# Mutating a two-helix minibinder against a bacterial SRPBCC family protein

The binder covers a surface made of a helix, neighbouring strands and several loops of the target, a bacterial SRPBCC family protein. Leucine, methionine and proline side chains lie there among polar and charged ones. All structures and binding outcomes here are computed predictions, with no measurements behind them.

Target sequence: MASIQKELIIEVDAGRVWSVLRDVAHVDRLFAGVLTGARLDGDVRTVTFANGLVVRERIIGIDDARQRVVYSVLDQPFQHHSASMHVLPEEGERCRFIWISDFLPNSLVEMVSPLVEDGARVMKQNLESGRTPPP

Starting binder, 72 residues: DEDDEDEEDDEVLKALLRILIRMLRNRAAARASADNSGDADEDARRADRRFLRRLLKIILKYLRRRAERRRR

Folding the sequences together gives this model.
């Protein structure tokens, strides 16, 4: 099992970040610059990347009490995929964002790691600049 | 079973090749548009190149595993 954990501080209040993150149908707004579109049909979200990738994800759960969302990529080449994004409050109008991805086969780590790193960077920039409208 | 693992590897390789082809087609379409807009586009192009290098590395790994199977 490959496992990636990305953790960063976002200079925005946790409640505000969660309000954007929990709006799973508009994840392309949160990741503007990396994603160019998102569509939710039932519990399956289809996201389109600027690089041309199209990926389907099942939304497993949205937990408002924990401020945590879990999703799973459905498409090959993944044999197994589960990921979570979790927002924890910090002092001074900040939050801690924790993004965990667990998947098989292990070899995909070279492909997934840069997507997580670039995604986290862009998401932080968008949130801190006010480019992501609240639902 | 070894035969099941060989089939799984081949399915992963096929999926990776489909991803590569899709990305190459997207890059070709972007070049044909003749639109170049400053530093933000350059950051996107650098990220795209990093991802492609990583994808090719994985594809080469699977091709080497496939070649090793033929020598058994």
């Amino acid at each position: 099992m490959a496992s990636i954990q990305k953790e960063l501080i976002i200079e925005v209040d946790a409640g505000r970040v969660w309000s954007v993150l929990r709006d799973v149908a508009h994840v392309d707004r949160l990741f503007a610059g990396v994603l160019t579109g998102a569509r939710l049909d039932g519990d399956v979200r289809t996201v389109t990347f600027a690089n041309g990738l199209v990926v389907r994800e099942r939304i497993i759960g949205i937990d408002d009490a924990r401020q945590r969302v879990v999703y799973s990529v459905l498409d090959q080449p993944f044999q197994h995929h589960s990921a979570s994004m979790h927002v924890l409050p910090e002092e001074g109008e900040r939050c801690r964002f924790i993004w965990i991805s667990d998947f098989l086969p292990n070899s995909l780590v070279e492909m997934v790691s840069p997507l997580v790193e670039d995604g986290a960077r862009v998401m932080k920039q968008n949130l801190e600049s006010g480019r992501t409208p609240p639902p | 079973d070894e035969d099941d693992e060989d089939e799984e590897d081949d399915e992963v390789l096929k999926a990776l090749l489909r991803i590569l082809i899709r990305m190459l087609r997207n890059r070709a379409a972007a070049r044909a548009s003749a639109d170049n807009s400053g530093d933000a586009d350059e950051d996107a192009r650098r990220a795209d190149r990093r991802f492609l290098r990583r994808l090719l590395k994985i594809i080469l790994k699977y091709l080497r595993r496939r070649a090793e199977r033929r020598r058994r």

Mutations always refer to the binder. Each variant is made from and compared with the working design, the best so far, which changes only where stated.

## I58->W

Q: Is I58->W deleterious to binding of the target?

A: Yes, severely so in the prediction. Binder I58, in the second helix, rests against target L108, E110 and M111. With tryptophan, the binder cannot be placed reliably, suggesting that the large ring lacks room.

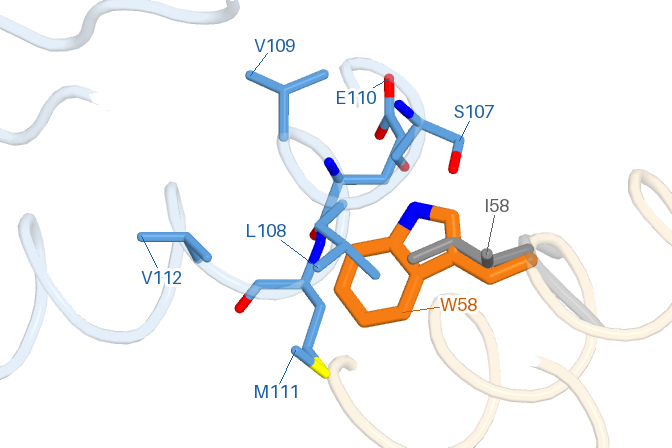
I58->W, overlaid on the earlier pose near target L108, E110 and M111, with the old side chain gray, the new one orange and target residues blue. Each close-up shows one of several predicted models, with close polar atoms joined by dashes; only those that persist from model to model count as bonds in the text.

## L16->F + N26->L

Q: What's the binding verdict on L16->F + N26->L?

A: Unfavorable: much weaker predicted binding. In the binder's first helix, L16 touches target P77, and N26 hydrogen-bonds to the backbone of target A50 and N51. Leucine cannot make those bonds, and phenylalanine adds bulk. No dependable pose emerges, and either mutation could be responsible.

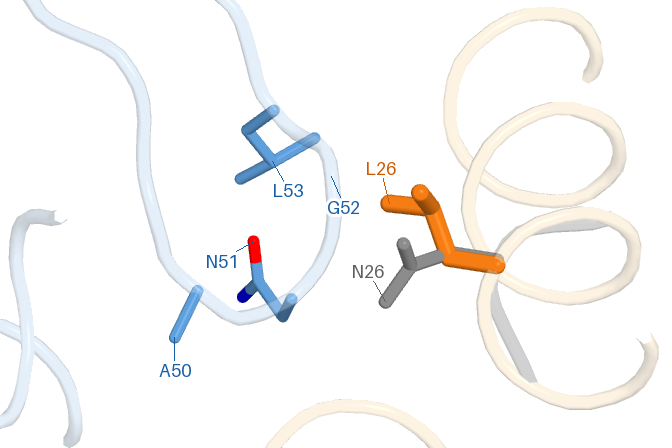
N26->L, overlaid on the earlier pose beside target A50, N51 and G52.

## V12->M

Q: I only have budget for variants that improve binding. Does V12->M qualify?

A: It doesn't; predicted binding falls sharply. Binder V12 sits against target P105. Methionine leaves the docking uncertain, perhaps because it is too long for this spot.

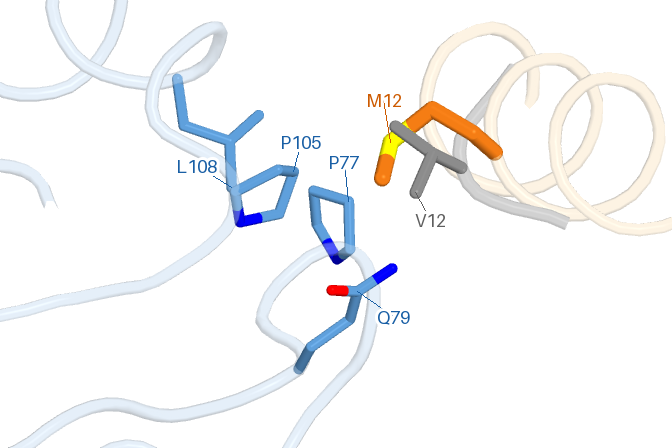
V12->M near target P77, Q79 and P105.

## R54->K

Q: Does R54->K harm binding?

A: No, it is predicted to be neutral. Lysine keeps the positive charge and the salt bridge to target E110. It gives up arginine's contact with target P114 at no evident cost.

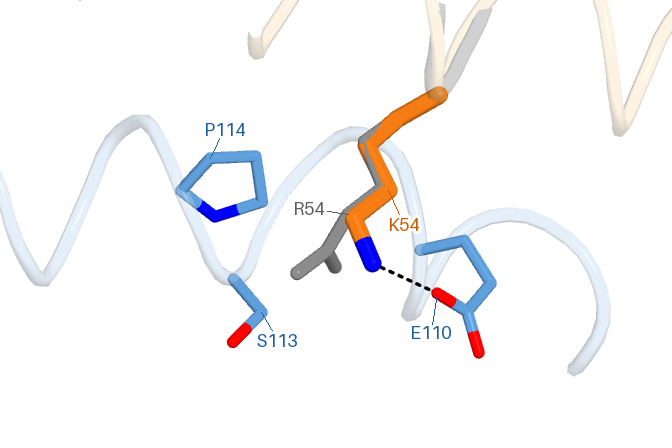
R54->K beside target E110 and P114.

## M23->E + F51->R

Q: What's the verdict on M23->E + F51->R?

A: Unfavorable: modelled binding is far weaker. Binder M23 touches target N51 and L53, while binder F51 lies on target L53, M111 and L115. The variant finds no convincing pose. Burying charges against this greasy patch is probably costly, though the two effects cannot be separated.

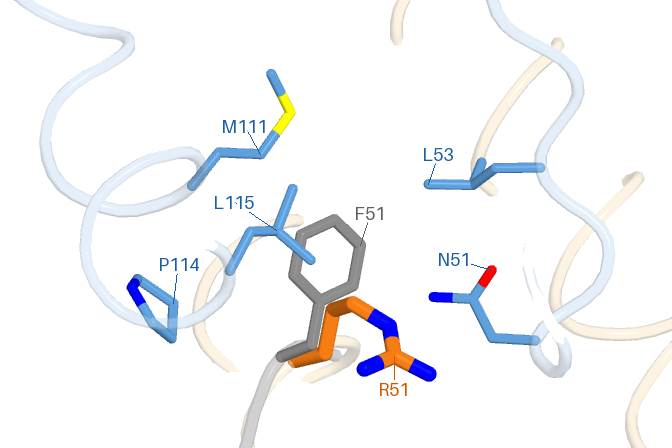
F51->R, overlaid on the earlier pose near target L53, M111 and L115.

## L16->Y

Q: Does L16->Y qualify as an improvement?

A: It doesn't; predicted binding goes down. Leucine touches target P77, whereas tyrosine reaches target S107, L108 and M111 and hydrogen-bonds to the S107 backbone. The binder shifts, and its V12, A15 and I19 lose target P105, Q76 and L53, respectively. The ring seems to gain its contacts by displacing the first helix.

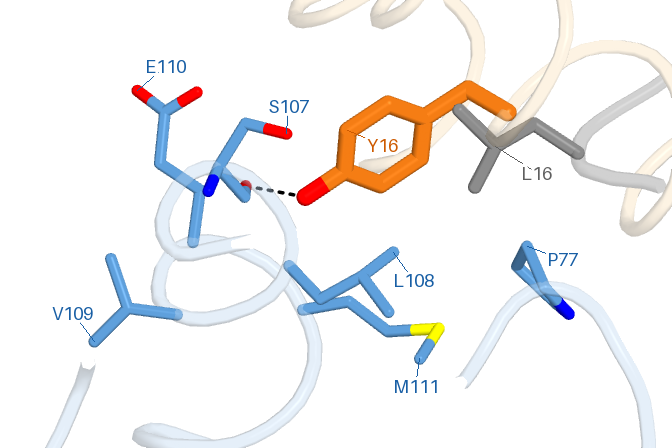
L16->Y with target P77, S107, L108 and M111.

## A47->W

Q: Is A47->W deleterious to binding?

A: Yes, it is predicted to be. Alanine only grazes target D118, while tryptophan spreads across target V34, F49, N51, L115 and D118. However, binder M23 and N26 lose packing against the target loop around N51, so this much bulk may pry the first helix away.

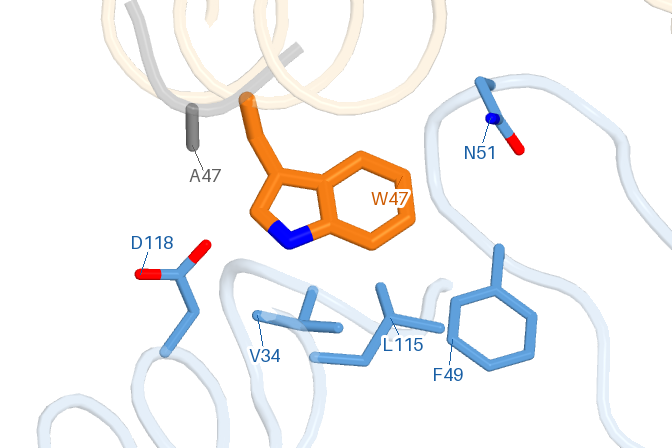
A47->W among target V34, F49, N51, L115 and D118.

## R22->E

Q: What's the binding verdict on R22->E?

A: Indifferent: no real change is predicted. The side chain's contact moves from target G52 to L53, and binder K57 gains a salt bridge to target E110. Charge at position 22 appears to matter little.

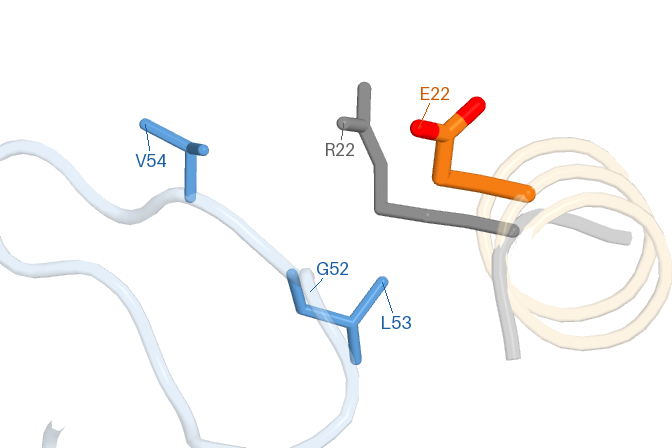
R22->E beside target G52, L53 and V54.

## A15->I + F51->R

Q: Is A15->I + F51->R worth a limited budget?

A: No; expected binding drops steeply, and the binder's placement becomes unreliable. Isoleucine may crowd target Q76 and P77, where alanine nestles, and arginine again replaces the ring on the hydrophobic patch. Repetition makes F51->R a suspect, but it is never tested alone.

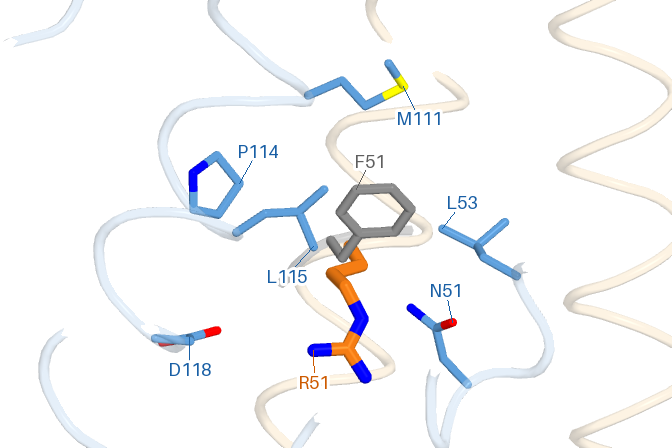
F51->R, overlaid on the earlier pose by target L53, M111 and L115.

## M23->V

Q: Does M23->V hurt binding?

A: No; it is predicted to be advantageous, and this becomes the working design. Valine touches target N51 and L53 just as methionine does, perhaps fitting better because it is shorter and less flexible. The salt bridge from binder K57 to target E110 appears too, but it brought no gain with R22->E.

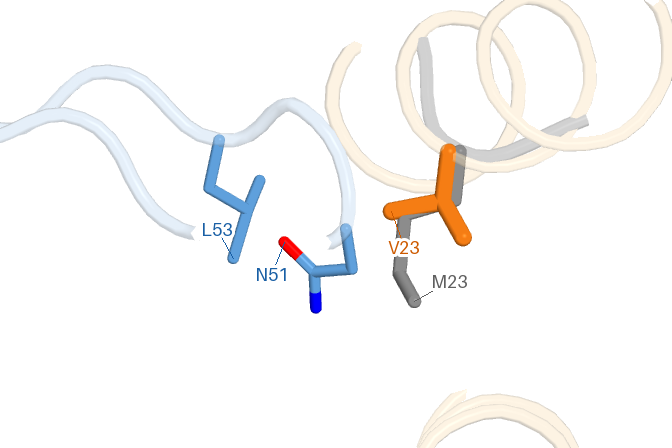
M23->V next to target N51 and L53.

## V12->T

Q: What's the verdict on V12->T?

A: Indifferent: computed binding holds steady. Threonine only brushes target P77, Q79 and P105, where valine sits firmly on P105. Together with the methionine result, this suggests that size matters more here than hydrophobicity.

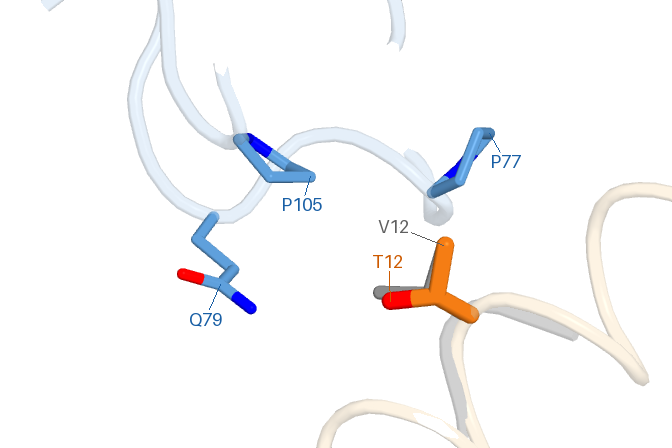
V12->T near target P77, Q79 and P105.

## E8->K + V23->I

Q: Does E8->K + V23->I qualify as an improvement?

A: It doesn't; predicted binding is flat. Binder position 8 hardly reaches target Q79 with either charge. Isoleucine only skims target N51, and both it and binder F51 lose contact with target L53. The contacts don't explain why this costs so little.

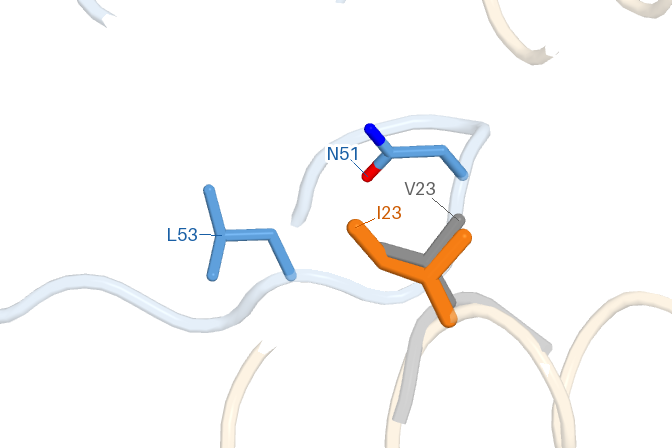
V23->I beside target N51 and L53.

## D41->Q

Q: Is D41->Q deleterious to binding?

A: No, it is neutral in the prediction. Neither aspartate nor glutamine makes lasting contact with the target, so removing this charge probably goes unfelt at the interface.

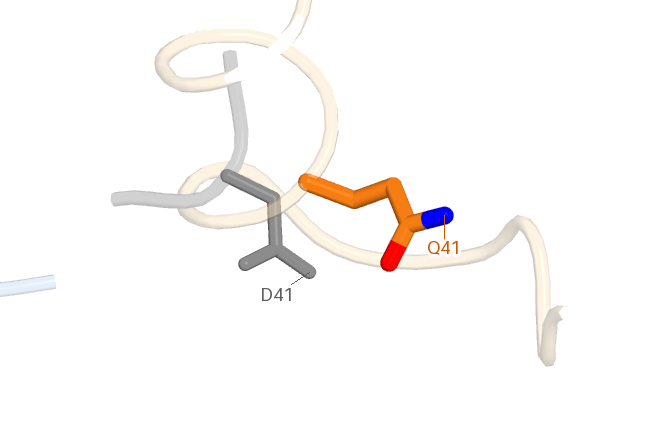
D41->Q, with no target residue near enough to draw.

## I19->F + F51->Y

Q: What's the binding verdict on I19->F + F51->Y?

A: Unfavorable: predicted binding is much weaker. F19 keeps target L53 and P77 and adds M111, while Y51 retains target L53, M111 and L115. Binder R22 leaves target G52 and V54 for a salt bridge with D75. Crowding or a poorly accommodated hydroxyl could be responsible, but the contacts don't settle it.

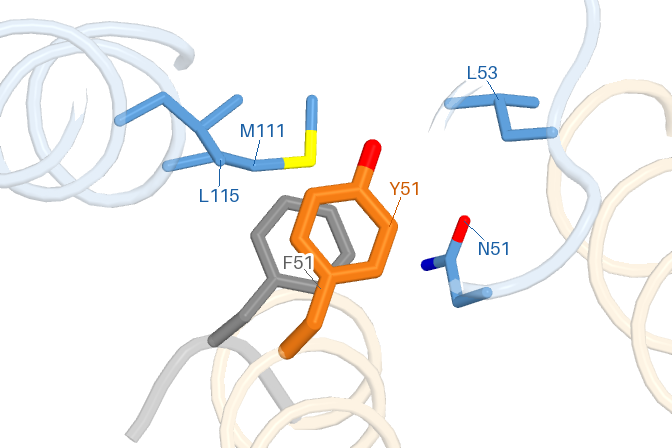
F51->Y against target L53, M111 and L115.

## I58->V

Q: On a budget for improvements only, does I58->V qualify?

A: It qualifies; predicted binding goes up, and the mutation joins M23->V in the working design. Isoleucine now touches target S107, E110 and M111, but valine keeps only E110. Binder R54 gains a hydrogen bond to the E110 backbone and contact with target P114, although binder K57 loses its salt bridge. A smaller side chain may let the helix settle, consistent with the tryptophan result.

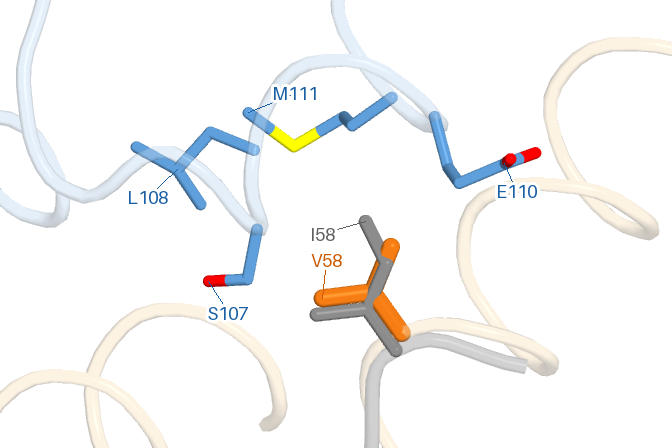
I58->V near target S107, E110 and M111.

## R22->I

Q: Does R22->I harm binding?

A: No, the modelled effect is neutral. Isoleucine still lies against target G52 and L53 but lacks arginine's hydrogen bond to the G52 backbone, which therefore seems dispensable.

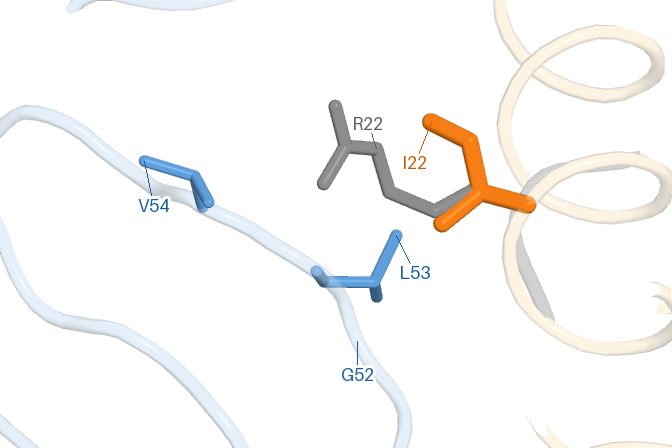
R22->I beside target G52 and L53.

## A47->I + R54->G

Q: What's the verdict on A47->I + R54->G?

A: Favorable: stronger predicted binding, so both enter the working design. Isoleucine turns alanine's glancing touch on target D118 into packing, with less bulk than tryptophan. Glycine gives up arginine's salt bridge and hydrogen bond to target E110 and its contact with P114. Binder V58 gains target S107 and L108, perhaps reflecting a closer approach, while binder K61 loses S107. Neither mutation can be credited alone.

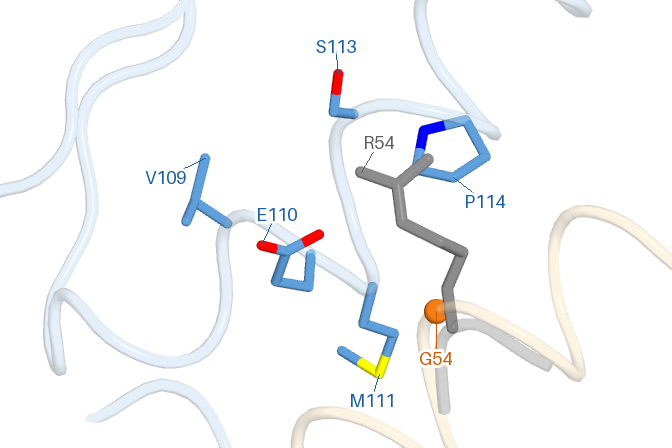
R54->G near target E110, M111 and P114.

## What this target wants

The best design overall carries M23->V + A47->I + R54->G + I58->V. It has a confidently modelled interface and is predicted to bind far better than the start.

Final sequence: DEDDEDEEDDEVLKALLRILIRVLRNRAAARASADNSGDADEDARRIDRRFLRGLLKVILKYLRRRAERRRR

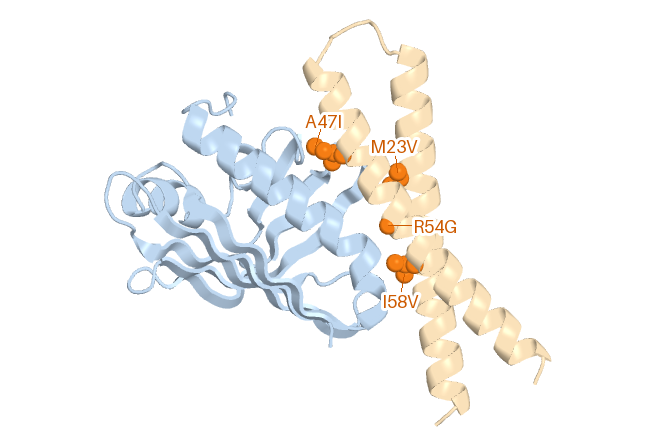
The final complex, with the target pale blue, the binder pale orange and side chains that differ from the start as orange spheres.

The predictions favor a close-fitting hydrophobic centre: binder I19, V23, F51 and L55 covering target L53, M111 and L115. Valine is favored over methionine at binder position 23 and over isoleucine at 58. Near target P77 and P105, the predictions support a compact valine or threonine at 12 and keeping A15 and L16. A medium-sized isoleucine at 47 suits target D118, at least alongside G54.

The modelled polar contacts are hydrogen bonds from binder N26 to the target A50 and N51 backbone and from binder Y62 to target S107, plus salt bridges from binder R50 to target D118 and binder D43 to target R121. Their individual value is untested. Binder positions 22 and 41 appear tolerant, and the salt bridge from 54 is not essential.

The predictions argue against methionine at 12, large rings at 16, 47 or 58 and, less certainly, charges in the centre or the pairing of F19 with Y51. On this surface, they reward fit more than added contact.